Target: HMA domain-containing protein, from Campylobacter: MKKFNLKNLDCANCAAQIEANVAKLDGVNSVSVNFLTTTMKIDFDENRRDEIIEKIKQVIKKLEPDTILEV

Starting antibody Fv, VH then VL: VH: QVHLVQSGAEVKEPGSSVTVSCKASGGDVPINNFSWVRQAPGQGLEWMGGIFAFLSQATSAQRFQGRVTFTADESTTTVYMDLSSLRSDDTAVYYCAREEVSFGRSASSTSRFFLGSWGQGTLVTVSS VL: EIVMTQSPATLSLSSGERATLSCRASRSVGHFLAWYQQKPGQAPRLLIYDAGKRATGFSARFAGSGSGTEFTLTISSLQSEDSAIYYCQQQYSPAKYTFGQGTKVEIK

Predicted structure:
């Protein structure tokens, strides 16, 4: 289980959308986005870390371009 | 309020292809995730796959792989389903549905998609 | 693939009776379960999401419950407009949704 900060996450609907879409990504086993703490807790295939992190960043960019995944 | 309007009914020969369009209008209609669901006469609902705009990918159910393609035109807010190599058991009503996300009621709730808005359906009849 | 099994296939009841519809998943789907109502000649309509949250526009007579592999839809006082086919759907396997085969509810 990894934990990442989501800088500039200020929209509850955006948090829900990020969570639901990241859960669809291949290699993601579970994900939770907490809007109040602006954090993502995620379990994913560590052998595909760079690929999955890049896909997460692209999902966030489409949904809320000002939100930054801090790796 | 989102409205999904699908293209009209089609009659097709076996071995041909069909394209069904689904145009989204009204409400908060940015690019979204869409699913396609079909229903043969007198039968239940069958998920075919979808186009997931926020993931920049499409996915099809295994039984349709190699025969179905999902595409989107962002400028017209229209999604398309293309089904090839038609056979008589492809006779069905084809629905598009927009995926919607619920807000969790607590910080520990997770968010998932449900099929909140449905098109009117498109009957595709493949002659035997 | 997660197989969704609904029972009964047909439920014939009098107006005002309590209808109980069951949906069983072949493996745990947590609470990621939706119910849809489909009337003849119409598209399906979302009824219940997240196992027990009722969609806008449906009476409190509709209640969903369950988690894991066992789910129930209850209609507490059956009305004539409730005659429809009801489908459950799991959304636990992201991007690989499956539906139950449906339960037809009819008023005798």
């Amino acid at each position: 289980m990894k934990k990442f900060n989501l800088k500039n996450l200020d929209c509850a609907n955006c948090a829900a959308q990020i969570e639901a879409n990241v859960a669809k990504l291949d290699g993601v086993n579970s994900v939770s986005v907490n809007f109040l703490t602006t954090t993502m807790k995620i379990d994913f295939d560590e052998n595909r870390r760079d690929e999955i992190i890049e896909k997460i960043k692209q999902v966030i960019k489409k949904l809320e371009p000002d939100t930054i995944l801090e790796v | 309020q989102v409205h999904l309007v699908q293209s009209g009914a089609e009659v097709k020969e076996p071995g041909s292809s069909v394209t069904v369009s689904c145009k989204a209008s009204g409400g908060d209609v940015p690019i979204n995730n869409f699913s396609w669901v079909r229903q043969a006469p007198g039968q239940g609902l069958e998920w075919m796959g979808g186009i997931f705009a926020f993931l920049s990918q499409a996915t099809s159910a295994q039984r349709f792989q190699g025969r179905v393609t999902f595409t989107a035109d962002e400028s017209t807010t229209t999604v398309y389903m293309d089904l090839s190599s038609l056979r008589s058991d492809d006779t069905a009503v084809y629905y598009c549905a927009r995926e919607e996300v619920s807000f969790g009621r607590s910080a520990s709730s997770t968010s998932r998609f449900f099929l909140g808005s449905w098109g009117q359906g498109t009957l595709v009849t493949v002659s035997s | 693939e997660i197989v969704m099994t609904q029972s009964p296939a047909t439920l014939s009841l009098s107006s005002g009776e309590r209808a109980t519809l069951s949906c069983r998943a072949s493996r745990s789907v947590g609470h990621f379960l939706a119910w849809y109502q489909q009337k003849p000649g119409q598209a399906p309509r979302l009824l219940i999401y997240d196992a027990g949250k009722r969609a806008t526009g449906f009476s409190a007579r509709f209640a969903g419950s369950g988690s894991g592999t066992e789910f129930t839809l209850t209609i507490s006082s059956l009305q004539s407009e409730d005659s429809a086919i009801y489908y459950c759907q799991q959304q636990y396997s992201p991007a690989k949704y499956t539906f139950g085969q449906g339960t037809k509810v009819e008023i005798k």

Every structure and every binding outcome described here is computed from modeled complexes of the antibody and its target; none has been measured. Residues are numbered sequentially along each chain.

Variant 1: VH Q57D

When VH Q57D is modeled in the starting design, the complex with the target is predicted to be destabilized. VH Q57 sits in CDR-H2 and has no lasting contact with the target here, so the substitution puts a negative charge at a position that is not yet engaged. The model does not settle on a reliable placement for the variant, and the contacts do not explain the loss. The starting design remains the working design.

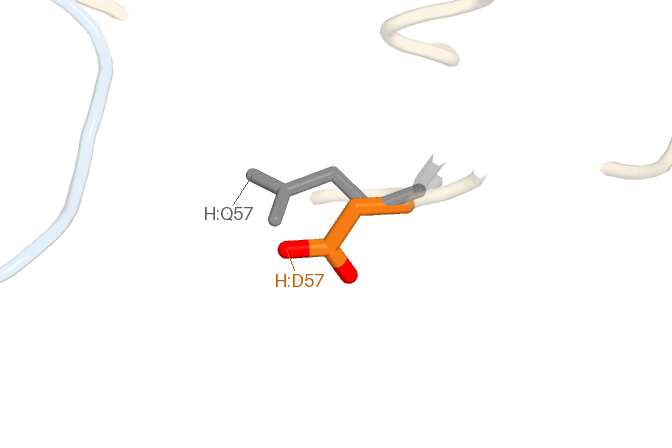
VH Q57D in close-up, with the old side chain gray and the new one orange; no target residue (these are blue throughout) is close enough to be drawn. These views use one predicted model apiece and draw its polar contacts as dashes; the text follows the consensus of the predictions, so the two can differ.

Variant 2: VH R112A

Grafting VH R112A onto the working design is predicted to loosen its grip on the target. VH R112, late in CDR-H3, only grazes the target's A20 and A23. Alanine removes both the length and the positive charge of the side chain, but the variant's pose is too uncertain to show what replaces those slight contacts. The cause stays open, and the working design is unchanged.

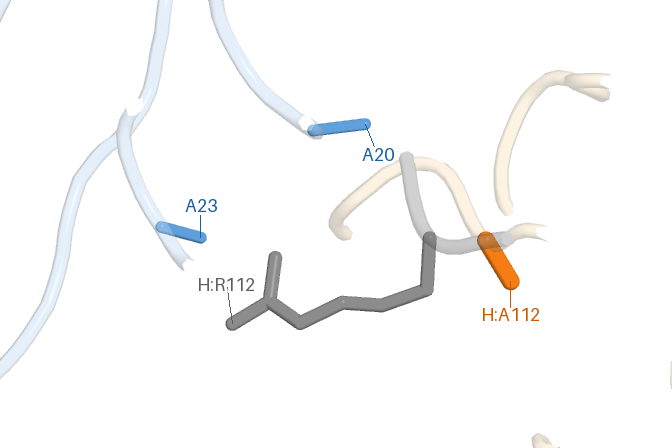
VH R112A in close-up, with the target's A20 and A23.

Variant 3: VH F54G

The computed annotation for VH F54G is affinity-neutral. In CDR-H2, VH F54 rests against the target's N21 and L63; G54 has no side chain and only brushes K62. The whole pose shifts. VH A53 loses its backbone H-bond to K62, and VH L55 leaves N21 and K24. In exchange, VH F52 settles against N21 and V59, and VH E74 forms a salt bridge with K62. These new contacts probably offset the missing ring. The working design is kept as it was.

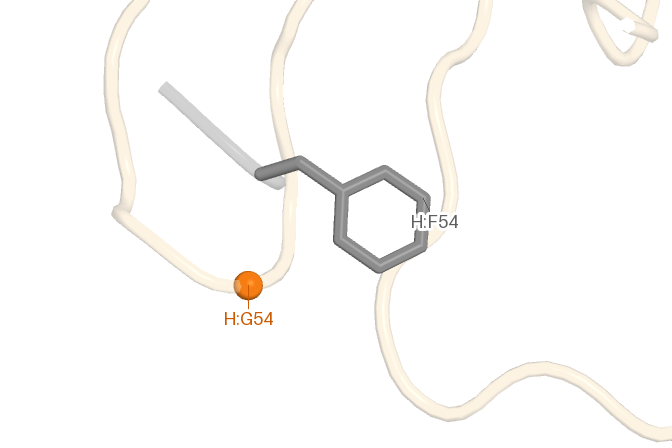
VH F54G in close-up, with the old binder laid onto the new pose; no target residue is close enough to be drawn.

Variant 4: VH S102A

When VH S102A is modeled, the complex is predicted to be essentially unaffected. This CDR-H3 residue touches the target's A16 only lightly, and alanine does the same. The serine hydroxyl makes no recorded H-bond to the target, so losing it probably costs little. The substitution is not carried forward.

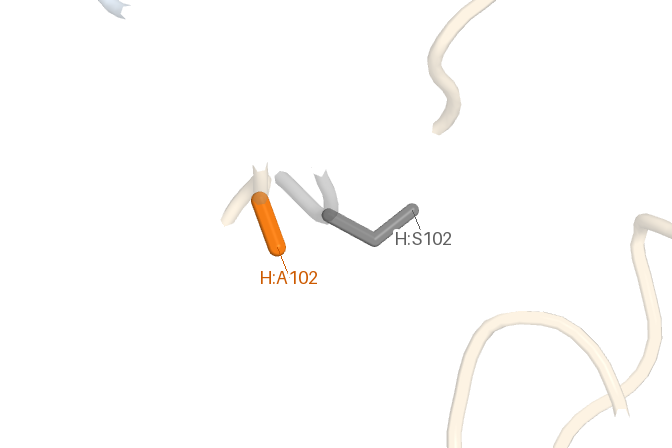
VH S102A in close-up; no target residue is close enough to be drawn.

Variant 5: VH S111H

Grafting VH S111H onto the working design is predicted to loosen its grip on the target. VH S111 is a small CDR-H3 residue that lies against the target's A16 and H-bonds to E19 through both its backbone and its side chain. Histidine is much larger, and a likely reason for the loss is that it does not fit easily in this close contact. The variant's pose is unreliable, so its new contacts cannot be read. Serine stays.

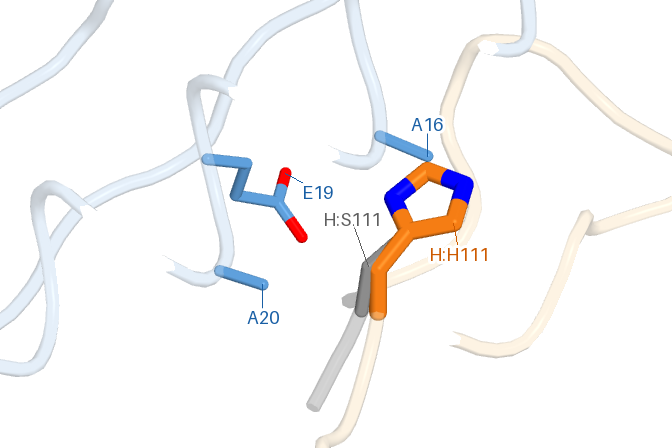
VH S111H in close-up, with the target's A16, E19 and A20.

Variant 6: VH S111T

The computed annotation for VH S111T is affinity-reducing. Threonine keeps serine's hydroxyl and adds only one methyl group, at the same site beside the target's A16 and E19. Even this modest added bulk may be unwelcome, which agrees with the histidine result, although again no dependable pose shows how the contacts change. The working design still carries S111.

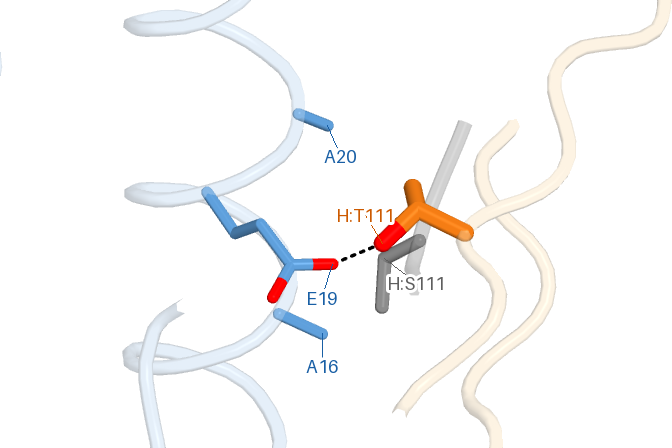
VH S111T in close-up, with the target's A16, E19 and A20.

Variant 7: VH E99Q

When VH E99Q is modeled, the complex is predicted to be strongly destabilized. VH E99 in CDR-H3 forms a salt bridge with the target's K24. Glutamine is nearly the same size but carries no charge, so it cannot form that salt bridge. Loss of the charge pairing is the likely reason for the large drop, though the variant's own pose is uncertain. E99 is retained.

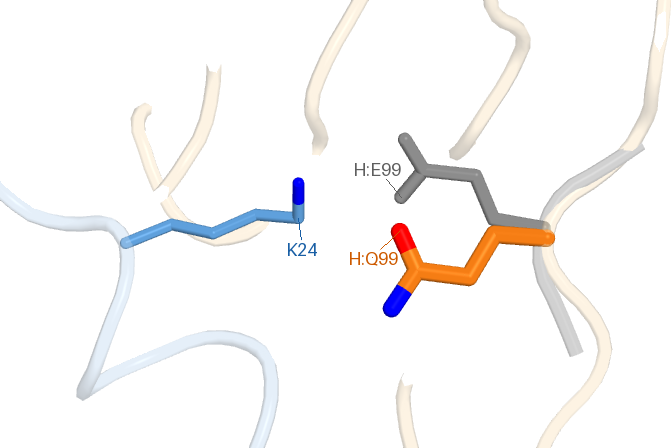
VH E99Q in close-up, laid onto the earlier design's pose, with the target's K24.

Variant 8: VH A107Y

Grafting VH A107Y onto the working design is predicted to leave its grip on the target about unchanged. VH A107, in the middle of CDR-H3, scarcely meets the target's N34. Tyrosine reaches further and lies against F35 and L36, while VH F52 gains contact with K24. More contact does not bring a better predicted outcome here, and the contacts do not say why. The alanine stays in place.

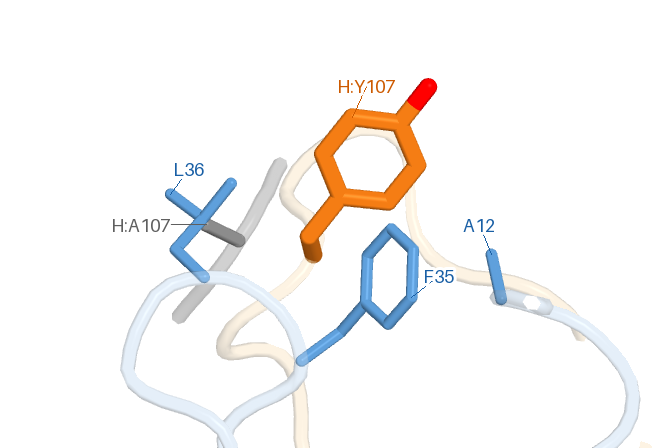
VH A107Y in close-up, with the old binder laid onto the new pose and the target's A12, F35 and L36.

Variant 9: VH V101L

The computed annotation for VH V101L is affinity-enhancing. VH V101 in CDR-H3 touches the target's A16, Q17 and A20; the larger leucine keeps Q17 and A20 but gives up A16. Around it, VH R112 gains a salt bridge with E19, VH S111 exchanges its backbone H-bond to E19 for side-by-side contact, and VH F52 meets K24. VH A53 loses its backbone H-bond to K62, and VH F103 leaves A16. The gain probably comes from this wider resettling, including the new charge pair, more than from leucine's own contacts. V101L enters the working design.

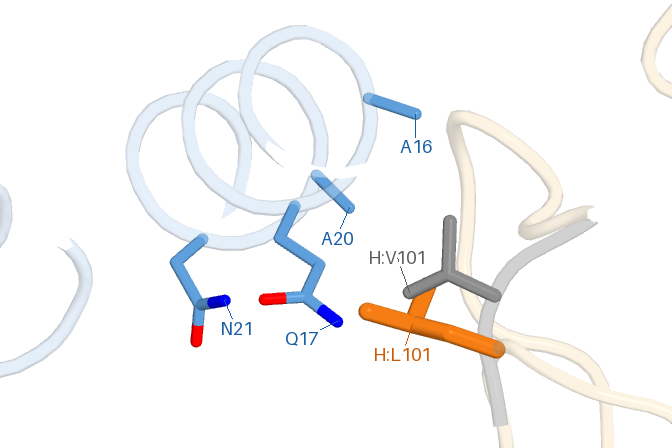
VH V101L in close-up, with the target's A16, Q17, A20 and N21.

Variant 10: VH F52M

When VH F52M is modeled, the complex is predicted to be strongly stabilized. In CDR-H2, VH F52 touches only the target's K24, whereas M52 lies against both N21 and K24. CDR-H1 also comes into play: VH P30 reaches L63, and VH I31 reaches N21 and V59. VH R112 loses its contact with A23. Replacing a bulky ring with a slimmer hydrophobic chain may let CDR-H1 approach the helices. The working design now carries V101L and F52M.

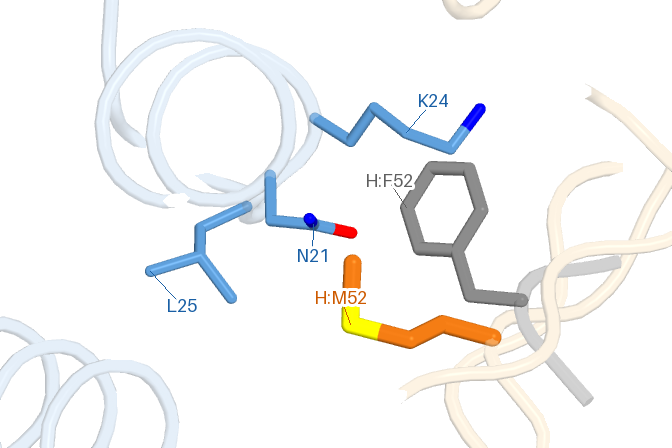
VH F52M in close-up, with the target's N21, K24 and L25.

Variant 11: VH F54H

Grafting VH F54H onto the working design is predicted to loosen its grip on the target severely. VH F54 now lies against the target's Q58, V59 and K62; H54 keeps only K62. VH Q57 gains an H-bond to K55, which evidently does not compensate. Histidine is smaller and more polar than phenylalanine, so it probably covers this surface less well. F54 stays.

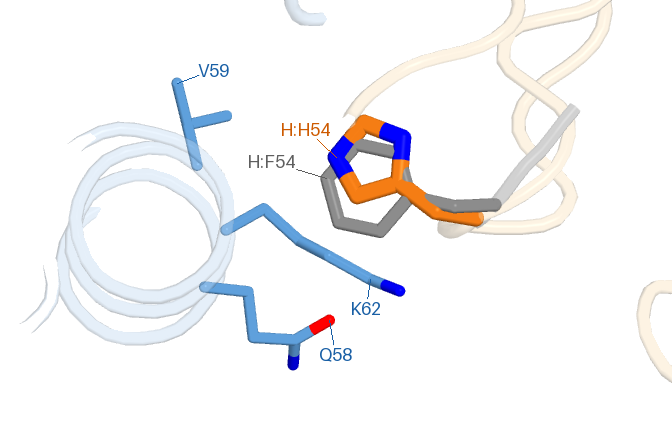
VH F54H in close-up, with the target's Q58, V59 and K62.

Variant 12: VH I31M

The computed annotation for VH I31M is affinity-reducing. VH I31 in CDR-H1 touches the target's N21, V59, K62 and L63, while M31 holds only N21 and K62. VH F54 also leaves V59, and VH Q57 loses its side-chain H-bond to the backbone of D26. Both residues are hydrophobic, so the likely problem is a change of shape that gives up V59 and L63. The working design keeps I31.

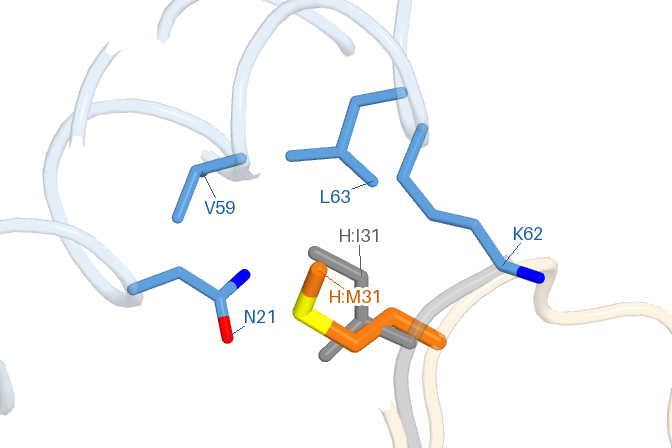
VH I31M in close-up, with the target's N21, V59, K62 and L63.

Variant 13: VH F54Q

When VH F54Q is modeled, the complex is predicted to be destabilized. Like histidine, glutamine keeps only the target's K62 and gives up Q58 and V59. VH Q57 also loses its H-bond to the backbone of D26. A polar chain is probably a poor substitute for the hydrophobic ring here. The substitution is not taken up.

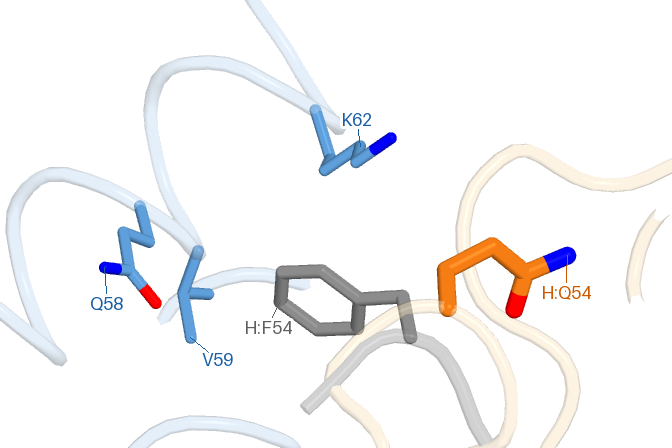
VH F54Q in close-up, with the target's Q58, V59 and K62.

Variant 14: VH F54R

Grafting VH F54R onto the working design is predicted to loosen its grip on the target severely. R54 H-bonds to the backbone of K62 but loses the broad contact of the ring. VH P30 leaves L63, and VH I31 leaves N21 and V59. New contacts from VH L55 to V59 and K62, and an H-bond from VH T59 to the backbone of K24, do not make up for this. Placing a positive charge near the target's K62 is probably unfavorable. F54 is kept again.

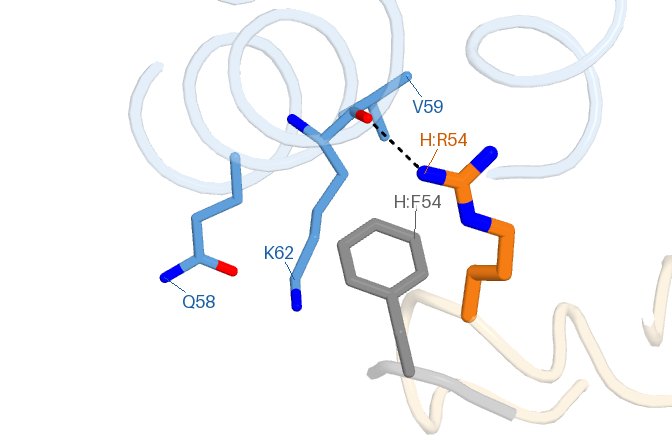
VH F54R in close-up, with the target's Q58, V59 and K62.

Variant 15: VH R112H

The computed annotation for VH R112H is affinity-neutral. In the working design, VH R112 only skims the target's A23, and H112 has no steady contact. VL Y97 gains an H-bond to K24. With so little contact at stake, a small effect is unsurprising. R112 stays in the working design.

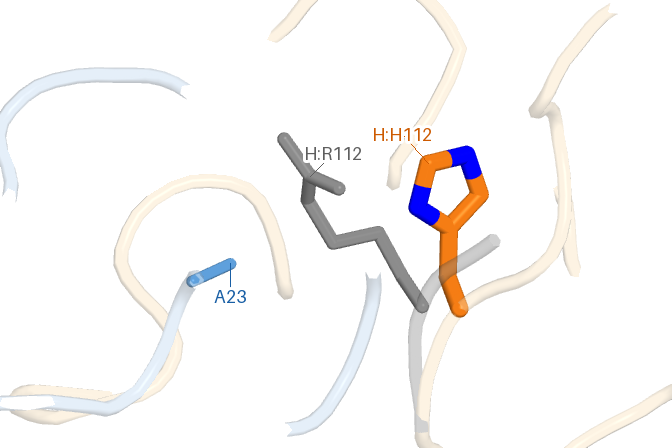
VH R112H in close-up, with the target's A23.

Variant 16: VL A95K

When VL A95K is modeled, the complex is predicted to be stabilized. VL A95 in CDR-L3 has no steady contact with the target. K95 lies along K24, and its side chain H-bonds to the backbone of A23, L25 and V28. VH Q57 also gains an H-bond to K55. The likely reason is reach: a long polar chain can meet backbone groups that alanine cannot. A95K joins the working design.

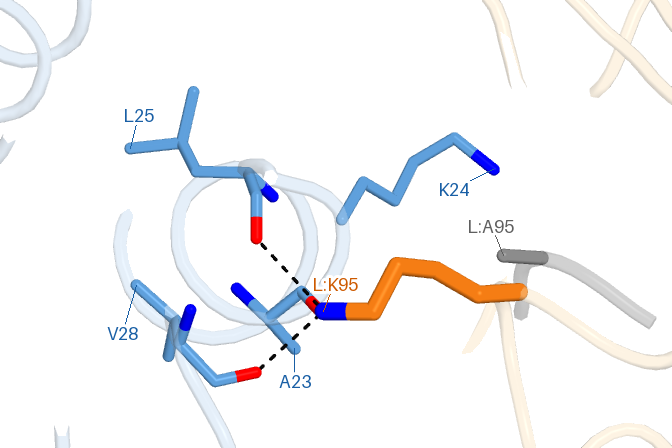
VL A95K in close-up, with the target's A23, K24, L25 and V28.

Variant 17: VH Q57D

Grafting VH Q57D onto this working design is predicted to improve its grip on the target. Q57 is now engaged, lying against L25 and D26 and H-bonding to K55 and to the backbone of K24 and D26. D57 keeps L25 and the D26 backbone H-bond, and turns the K55 contact into a salt bridge. VH M52 trades K24 for V59, VH A107 meets F35, and VL K95 reaches L25. The new charge pair with K55 probably contributes. The substitution is carried forward.

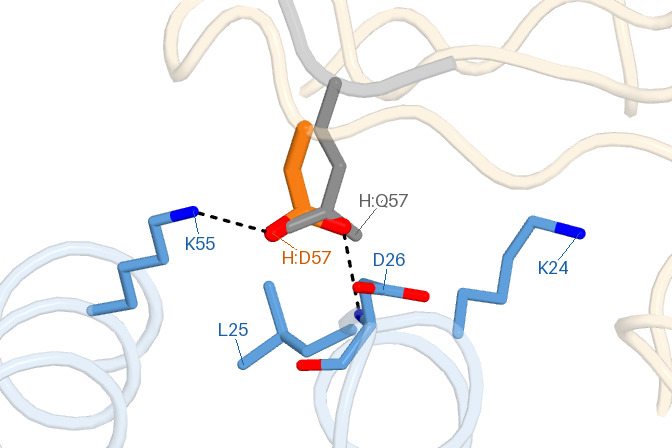
VH Q57D in close-up, with the target's K24, L25, D26 and K55.

Overall best

The last working design is the overall best, predicted to bind far better than the start. It carries VH V101L, F52M and Q57D, and VL A95K.

Final design, VH then VL: VH: QVHLVQSGAEVKEPGSSVTVSCKASGGDVPINNFSWVRQAPGQGLEWMGGIMAFLSDATSAQRFQGRVTFTADESTTTVYMDLSSLRSDDTAVYYCAREELSFGRSASSTSRFFLGSWGQGTLVTVSS VL: EIVMTQSPATLSLSSGERATLSCRASRSVGHFLAWYQQKPGQAPRLLIYDAGKRATGFSARFAGSGSGTEFTLTISSLQSEDSAIYYCQQQYSPKKYTFGQGTKVEIK

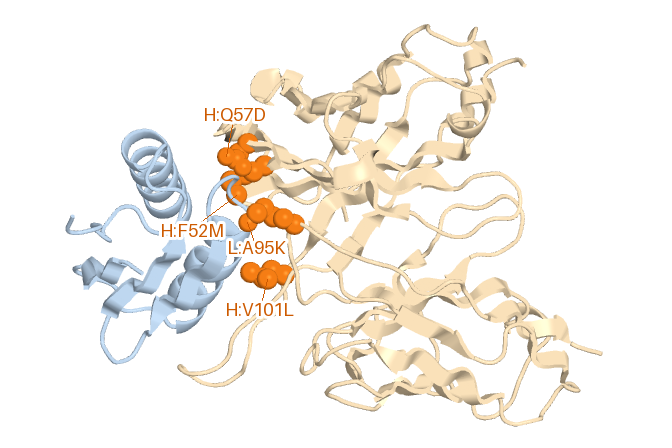
The whole final complex, with the target pale blue, the binder pale orange, and the side chains that differ from the start as orange spheres.

What this target wants from a binder

The predictions favor a hydrophobic surface laid over the target's helices, framed by well-placed charges. In VH, I31, M52 and F54 cover the area around N21, V59 and K62, while L101 lies against Q17 and A20. At position 54, histidine, glutamine and arginine all fare worse once CDR-H1 is engaged; glycine was neutral only in the starting design, where the pose shifted.

The target's lysines favor acidic partners: VH E99 for K24 and VH D57 for K55. Context matters, since Q57D is predicted to hurt the starting design and help the later one, and the three substitutions made in between cannot be separated as the cause. In VL, a long polar side chain at position 95 suits the exposed backbone around A23 to V28.

The predictions advise against neutralizing E99, enlarging S111 or putting a positive charge at VH position 54. VH R112 remains unresolved: alanine is unfavorable in the starting design, yet histidine is tolerated later. Added contact alone is no guarantee, as A107Y shows.